# Tuning a helical minibinder against a DJ-1 family protein

The target was a DJ-1 family protein from Gammaproteobacteria, or possibly a single domain of it.

Target sequence: MKVLVPIADGSEELEAVTMIDLLRRAGIDVTVASCTTDGGLEICASRGVKLVADHHISTLTDERYAMIALPGGMPGAELLRDSAPLLTLLTQQQGNGWIAAICAAPAVVLHSHGLIKGSATCHPAFQAQLPAANLMSDQPVVIDHDNRLVTSQGPGTAMTFALTLIEILAGADKRKLTAAPLCLAIE

The site was a largely helical surface, with small, uncharged side chains at its centre and charged ones along the rim. The starting binder had 92 residues.

Starting sequence: GIEEGKRKLKKIRDRVLELVKEGKEENVEEMFRLLEEFPKVIKEYFPDRDSDERKEALRILYALYNALVKRFGGREYLERFVRIVLRVLYGN

Backbone model:
């Protein structure tokens, strides 16, 4: 079971690292892929954190994933939107596996390419870009089971989002075991 | 054979790069016509998904698209190009 997490310059590092960290804690095989134009593996995230990917996205278009999980951030989401290798993977993923996206990514990456077919959410700053019929504006995480799409709102929902992805991929018991040592706040 | 496929792709690559260097926007349609030969050449000469030759052909295809976009700009070519890549990966 493999998950792809693409990253680009200006990606939201809290969202990206939270997904990568929690999925790996659950024993899920995560590939981190750079979406750079020069083929480099290093990106500078939206708040200046440098991240080094496992592979460049262009080497992965022949791979299959149980899930492709997209961080937000600007201009990161625009660079993801405009990546030909990533769009190839996302297009093939529909009907064949899960897509997950948080913050700017549901609107900027997925909706811009017509990849949202049902219920979704995104960061409030981008919700005007989603059709009203699809938008769940007050839900921190939205699961569209029919289209295998999971969306979430931003950095403050990133932990819950990642735990939701674990539950989808590995079940409720794995989610509970992964969550237990995280010291999550009660409120 | 494999060498004939390599020669065909090199010819396409060189021609597309020449058209990019010319910088005429009307060349974009001819460039896409040339890129659309990739699925046929790959299917005929590089059918093994794991071969180094097929991987190199895909790398060339992406490099040509990047050169096109760098010269002419435009998100409008992205989805058209992805359809070509999908034909390489999954056929028809």
């Amino acid at each position: 079971m493999k998950v792809l997490v693409p990253i680009a310059d200006g990606s939201e590092e809290l969202e990206a690292v939270t997904m990568i960290d929690l999925l790996r804690r659950a024993g899920i095989d995560v590939t981190v892929a750079s979406c750079t134009t020069d083929g480099g593996l290093e990106i500078c995230a939206s708040r200046g954190v440098k991240l080094v990917a496992d592979h460049h996205i262009s080497t992965l278009t022949d791979e299959r994933y149980a899930m492709i999980a997209l961080p937000g951030g600007m201009p990161g989401a625009e660079l993801l939107r405009d990546s030909a290798p990533l769009l190839t993977l996302l297009t093939q993923q529909q009907g064949n596996g899960w897509i997950a996206a948080i913050c700017a990514a549901p609107a900027v990456v997925l909706h811009s390419h017509g990849l949202i077919k049902g219920s979704a959410t995104c960061h409030p700053a981008f919700q005007a870009q989603l059709p009203a019929a699809n938008l769940m504006s007050d839900q921190p995480v939205v699961i569209d089971h029919d289209n295998r799409l999971v969306t979430s709102q931003g950095p403050g929902t990133a932990m819950t989002f990642a735990l939701t992805l674990i539950e989808i991929l590995a079940g409720a018991d794995k989610r509970k075991l992964t969550a237990a040592p995280l010291c999550l706040a009660i409120e | 054979g494999i060498e004939e496929g390599k020669r065909k792709l090199k010819k396409i690559r060189d021609r597309v790069l020449e058209l990019v260097k010319e910088g005429k926007e009307e060349n974009v349609e001819e460039m896409f016509r040339l890129l659309e030969e990739f699925p046929k050449v790959i299917k005929e000469y590089f059918p093994d998904r794991d071969s180094d030759e097929r991987k190199e052909a895909l790398r060339i295809l992406y490099a040509l698209y990047n050169a096109l976009v760098k010269r002419f700009g435009g998100r409008e070519y992205l989805e058209r190009f992805v359809r070509i890549v999908l034909r390489v990966l999954y056929g028809n």

Binder helices 3 and 4 covered the target's Thr61, Ala84, Pro85, Leu87 and Thr88. At the edges, binder Arg49 and Arg54 formed salt bridges with target Asp62, and binder Arg75 paired with target Asp82.

All structures and binding changes here were computed from modelled interfaces, and none was measured. Each design was made from, and compared with, the best one so far, called the parent. Mutations always refer to the binder.

## Arg75Gln/Val82Ile

Arg75Gln/Val82Ile was a much poorer predicted binder than the parent, and could not be placed reliably on the target. Glutamine gave up the charge that paired with target Asp82. Isoleucine added bulk where valine had rested against target Ala84, Leu87 and Thr88. Either could have been responsible.

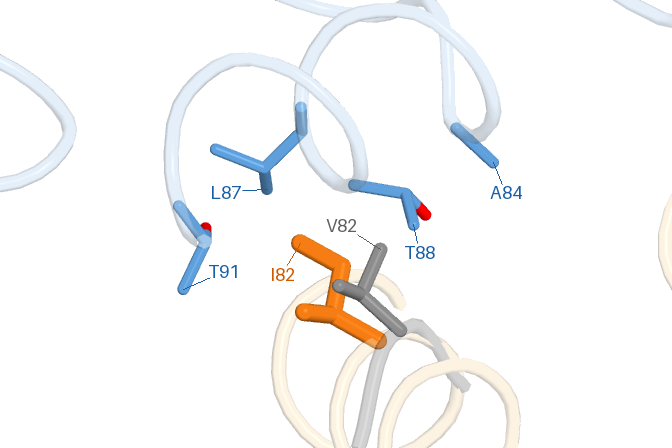
Val82Ile overlaid on the parent's pose, with the old side chain gray, the new one orange, and target Ala84, Leu87, Thr88 and Thr91 blue. Throughout, dashed lines are the polar contacts of just the one model drawn; the text counts only contacts that most of the models share.

## Tyr62Leu/Arg75Lys

Tyr62Leu/Arg75Lys was predicted to diminish binding. The tyrosine had lain against target Thr61, Ala84 and Pro85, whereas leucine only grazed Ser58, Thr61 and Pro85. Lysine lost the salt bridge to target Asp82 but stayed near the like-charged Arg81, so positive charge alone did not preserve the pairing. The bridges to target Asp62 also disappeared.

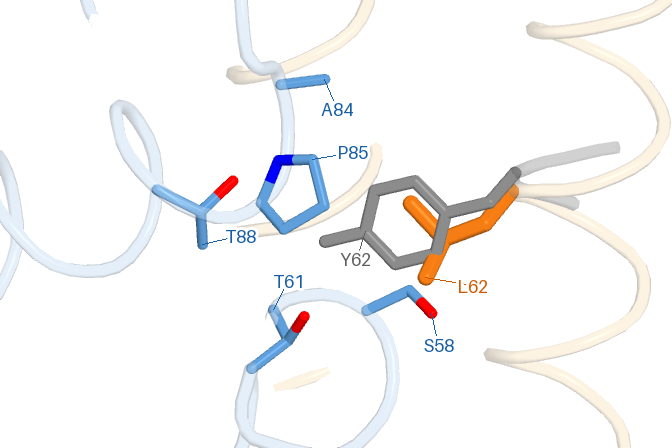
Tyr62Leu beside target Ser58, Thr61, Ala84, Pro85 and Thr88.

## Arg49Val/Arg75Trp

With Arg49Val/Arg75Trp, predicted binding fell sharply, and no dependable pose emerged. Neither new side chain could form a salt bridge, so the likely cost was losing the links to target Asp62 and Asp82 together, on opposite sides of the site.

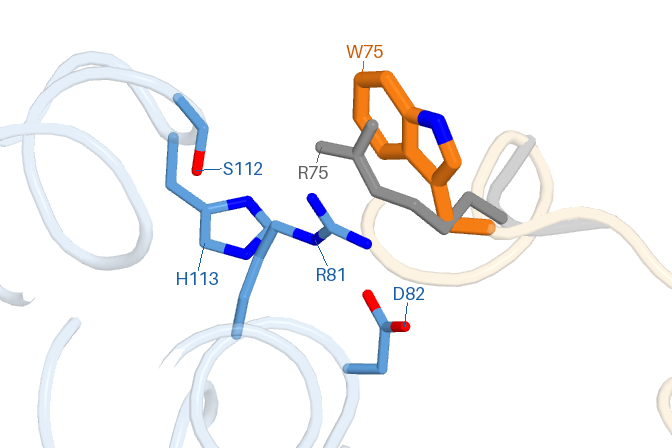
Arg75Trp with target Arg81, Asp82, Ser112 and His113.

## Val82Asn/Tyr90Thr

Val82Asn/Tyr90Thr made a poorer predicted binder, whose position was uncertain. Asparagine put a polar amide where valine had faced target Ala84 and Leu87. Threonine was probably too short to replace the tyrosine's hydrogen bond to target Arg64 or its packing against Arg64 and Gln92.

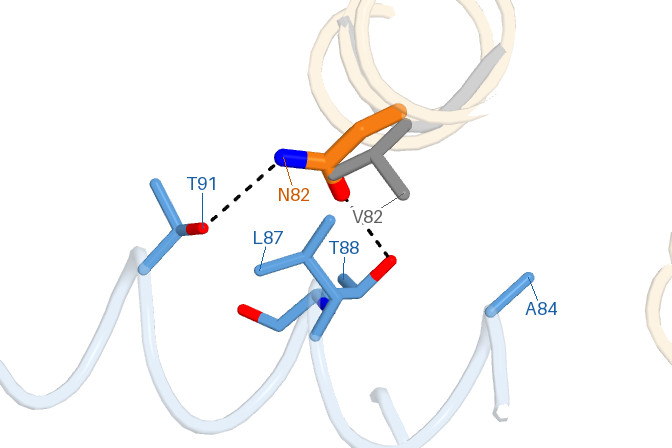
Val82Asn near target Ala84, Leu87, Thr88 and Thr91.

## Arg7Lys/Arg75Glu

The model predicted that Arg7Lys/Arg75Glu would diminish binding. Binder position 7, in helix 1, had no lasting target contact before or after. The charge reversal was the likelier cause: glutamate lost the bridge to target Asp82 and found no steady partner, even in neighbouring Arg81.

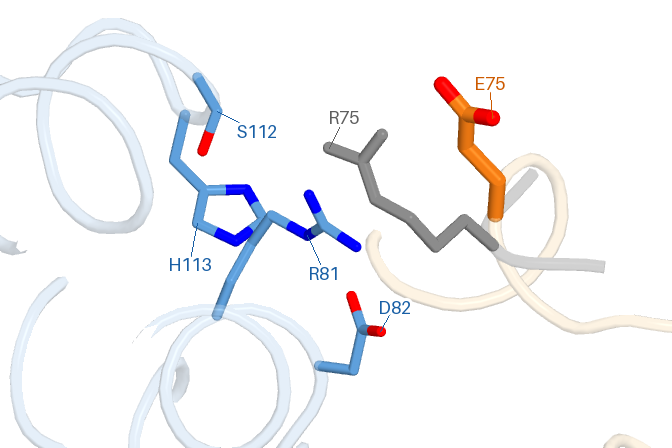
Arg75Glu alongside target Arg81, Asp82, Ser112 and His113.

## Tyr62Arg/Leu89Gln

Tyr62Arg/Leu89Gln was a far poorer predicted binder, with no trustworthy pose. A flexible, charged chain replaced the ring over target Ala84 and Pro85, and an amide replaced the leucine against target Thr61 and Asp62. Both plausibly sacrificed nonpolar packing.

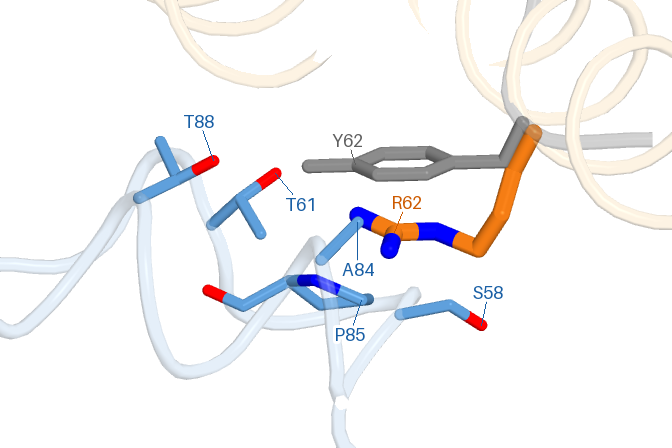
Tyr62Arg superposed on the parent's pose, with target Ser58, Thr61, Ala84, Pro85 and Thr88.

## Glu79Leu/Val82Tyr

Glu79Leu/Val82Tyr was predicted to diminish binding greatly, and left the binding mode unresolved. Leucine could not keep the glutamate's hydrogen bond to target His113. Tyrosine may also have been too large for the valine's place against target Ala84, Leu87 and Thr88.

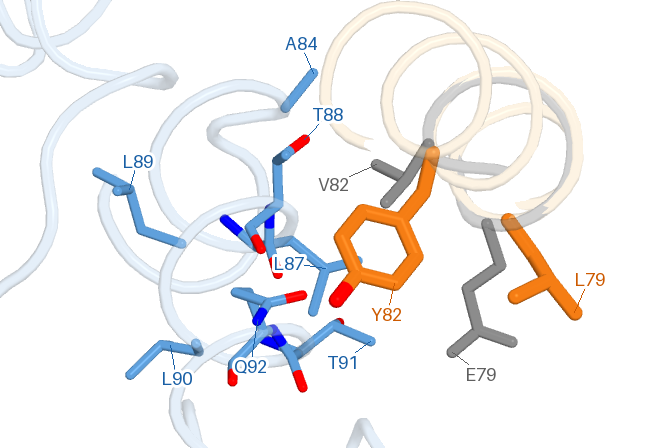
Val82Tyr and Glu79Leu overlaid on the parent's pose, with target Ala84, Leu87, Thr88, Leu89, Leu90, Thr91 and Gln92.

## Arg54His/Val85Ser

Predicted binding declined with Arg54His/Val85Ser. Histidine, shorter and mostly neutral, lost the bridge to target Asp62, while serine still touched target Thr88 as valine had. Binder Val82 also came away from target Ala84, and binder Tyr90 stopped packing against target Arg64, suggesting a wider loosening.

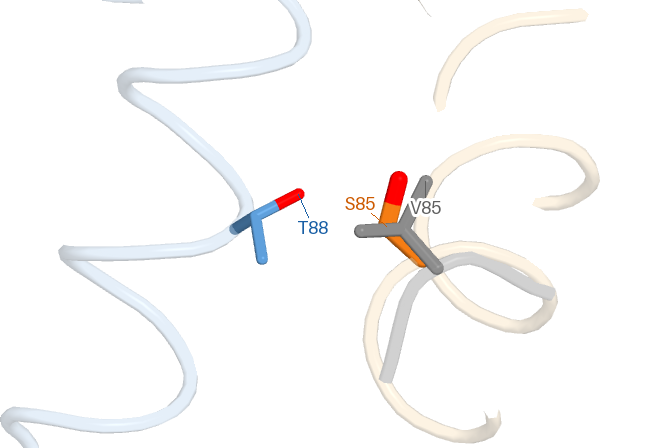
Val85Ser next to target Thr88.

## Arg49Lys/Tyr62Asn

Arg49Lys/Tyr62Asn gave a much poorer predicted binder that could not be positioned with confidence. Lysine kept the charge, though not the guanidinium group suited to gripping target Asp62. Asparagine, small and polar, probably covered target Thr61, Ala84 and Pro85 less well than the ring had.

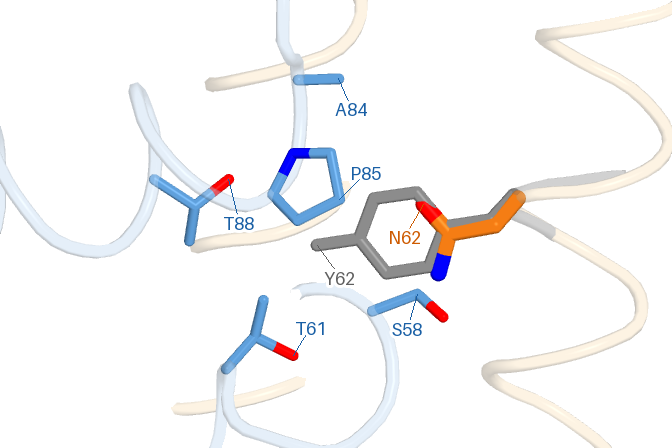
Tyr62Asn placed on the parent's pose, with target Ser58, Thr61, Ala84, Pro85 and Thr88.

## Arg49His/Tyr62His

Arg49His/Tyr62His was predicted to diminish binding severely, again without a convincing pose. Histidine was an unlikely substitute for the arginine's salt bridge and backbone hydrogen bond to target Asp62. At binder position 62 it kept a ring, but a smaller, more polar one, perhaps ill suited to target Ala84 and Pro85.

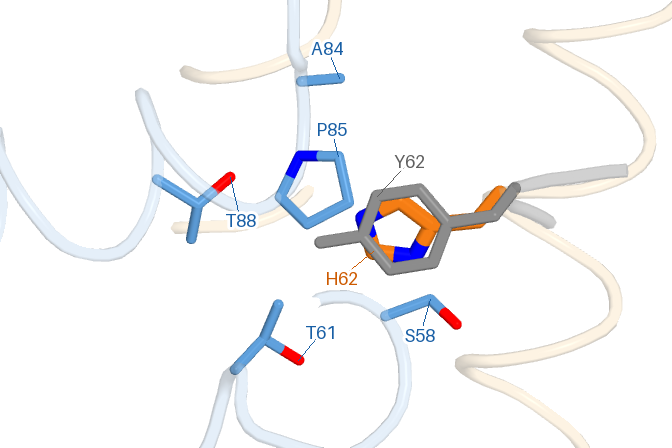
Tyr62His with target Ser58, Thr61, Ala84, Pro85 and Thr88.

## Arg49Met/Arg54Tyr

Arg49Met/Arg54Tyr was a poorer predicted binder. Methionine merely brushed target Asp62, and tyrosine made no persistent contact. The aspartate was left without its arginine partners, which probably explained the decline.

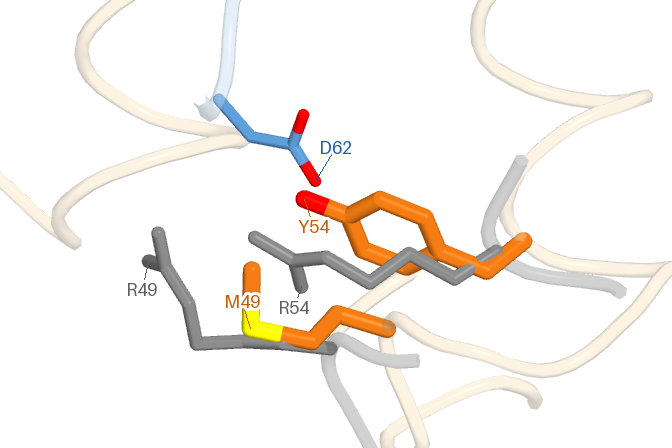
Arg49Met and Arg54Tyr around target Asp62.

## Leu78Phe/Phe81Leu

Swapping side chains in helix 4 through Leu78Phe/Phe81Leu was predicted to diminish binding steeply, and no pose could be trusted. The leucine had fitted against target Asp82, Ala84 and Leu87, and the phenylalanine against Ala84. The overall composition was unchanged, so shape evidently mattered, whether at the interface or within the binder.

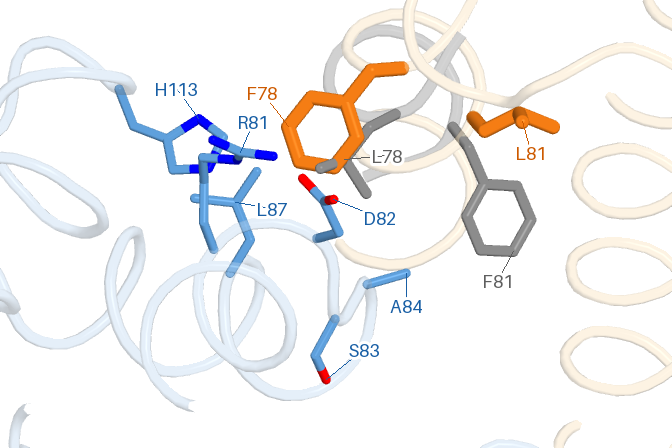
Leu78Phe and Phe81Leu overlaid on the parent's pose, with target Arg81, Asp82, Ser83, Ala84, Leu87 and His113.

## Tyr62Phe/Asn92Gln

Tyr62Phe/Asn92Gln was a far better predicted binder and became the new parent. Phenylalanine kept the packing against target Thr61, Ala84 and Pro85, and may have spared the cost of burying a hydroxyl. The binder's terminal glutamine lightly touched target Gln92, where asparagine had made no steady contact. Binder Arg54 lost its bridge to target Asp62, so the contacts alone did not explain a gain this large.

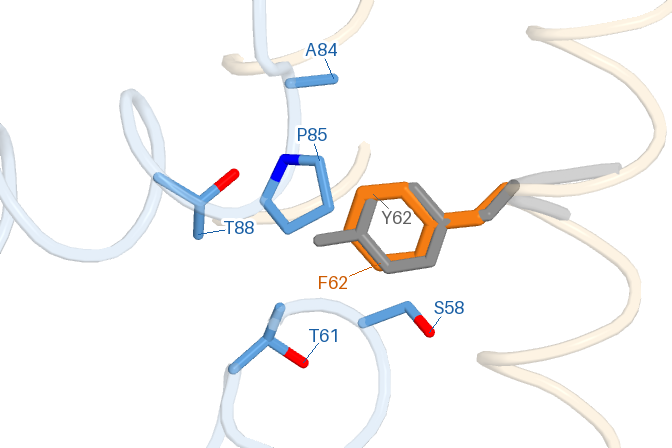
Tyr62Phe against target Ser58, Thr61, Ala84, Pro85 and Thr88.

## Phe62Trp/Tyr90Ser

Against this new parent, Phe62Trp/Tyr90Ser was predicted to diminish binding heavily. Tryptophan met the same target residues as phenylalanine, but serine lost the tyrosine's hold on target Arg64 and Gln92. Binder Leu86 reached target Gln92, while binder Val85 left target Thr88 and binder Leu89 left target Asp62. The missing tyrosine was the clearer suspect, though the larger ring could also have shifted the fit.

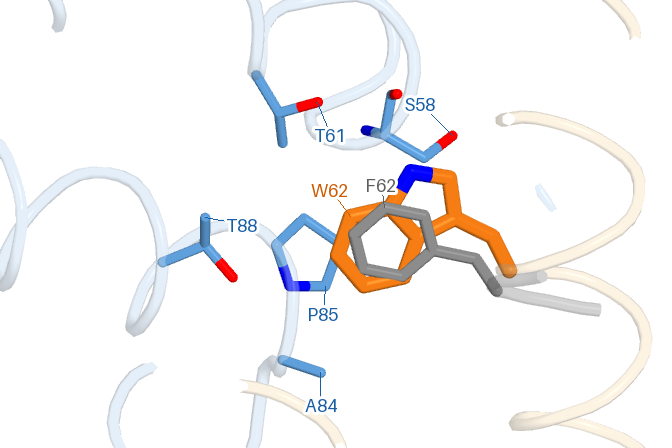
Phe62Trp beside target Ser58, Thr61, Ala84, Pro85 and Thr88.

## Glu25Lys/Phe62Tyr

Glu25Lys/Phe62Tyr produced a poorer predicted binder. Binder position 25, in helix 2, had no stable target contact with either side chain, and the restored tyrosine still lay against target Thr61, Ala84 and Pro85. Since the binder's Gln92 was retained, this suggested that the hydroxyl was unfavourable, although the remote charge reversal could have contributed.

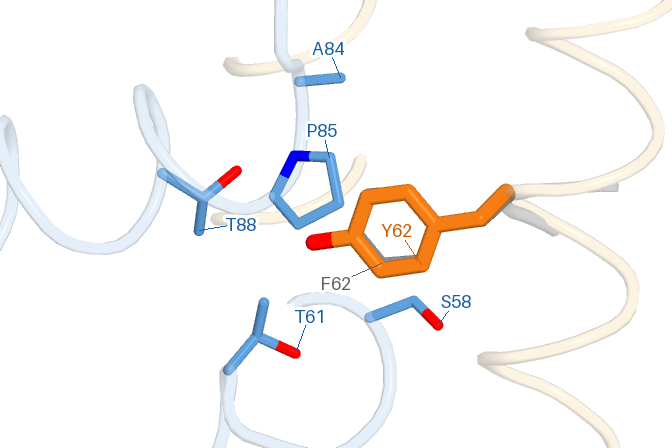
Phe62Tyr with target Ser58, Thr61, Ala84, Pro85 and Thr88.

## Leu68Met/Glu79Tyr

Leu68Met/Glu79Tyr was predicted to boost binding greatly, and was carried forward. Binder position 68, in helix 3, made no steady target contact either way. Tyrosine hydrogen-bonded to target His113, as glutamate had, and added ring packing against His113 and Leu87. That made it the likelier source of the gain, though an internal effect of methionine remained possible.

The interface also rearranged. Binder Arg54 regained target Asp62, and binder Phe62 reached target Ser58. Binder Val85 and Leu89 lost their packing, and binder Asp50 approached the like-charged target Glu63.

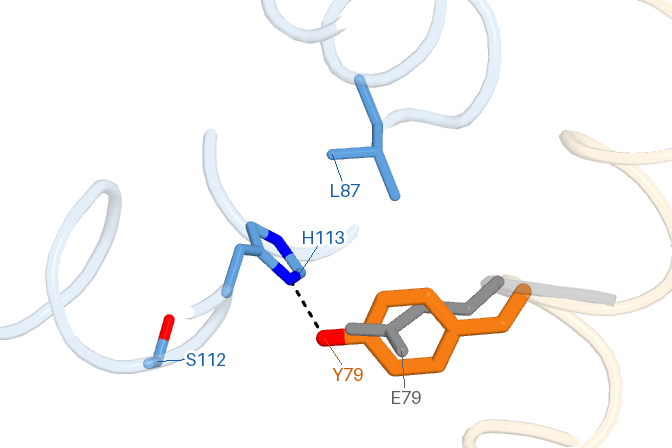
Glu79Tyr near target Leu87, Ser112 and His113.

## Tyr62Phe/Leu68Met/Glu79Tyr/Asn92Gln

The best design carried Tyr62Phe/Leu68Met/Glu79Tyr/Asn92Gln. It was a far better predicted binder than the starting design, with a confidently modelled interface.

Final sequence: GIEEGKRKLKKIRDRVLELVKEGKEENVEEMFRLLEEFPKVIKEYFPDRDSDERKEALRILFALYNAMVKRFGGREYLYRFVRIVLRVLYGQ

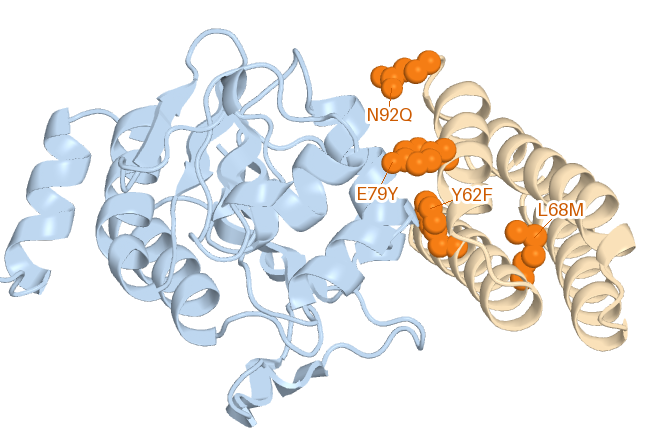
The whole final complex, with the target pale blue, the binder pale orange, and side chains that differ from the start as orange spheres.

## What the predictions favoured at this site

Mutations came in pairs, so these preferences were inferences. At the centre, the predictions favoured close nonpolar packing: binder Phe62 over target Thr61, Ala84 and Pro85, with binder Tyr65, Leu78, Phe81 and Val82 around target Ala84, and binder Leu86 on target Thr88 and Thr91.

Toward the edges, they favoured rings that could both pack and hydrogen-bond. Binder Tyr79 did so with target His113. Binder Tyr90 did so with target Thr61 and Asp62 in the final model, having earlier engaged Arg64. Arginines at binder positions 49 and 75 suited target Asp62 and Asp82, with Arg54 a less constant helper.

The changes to avoid were those found in poorer predicted binders: replacing these arginines, even with lysine; putting polar or non-aromatic side chains at binder position 62; enlarging Val82 or making it polar; swapping Leu78 and Phe81; and shortening Tyr90.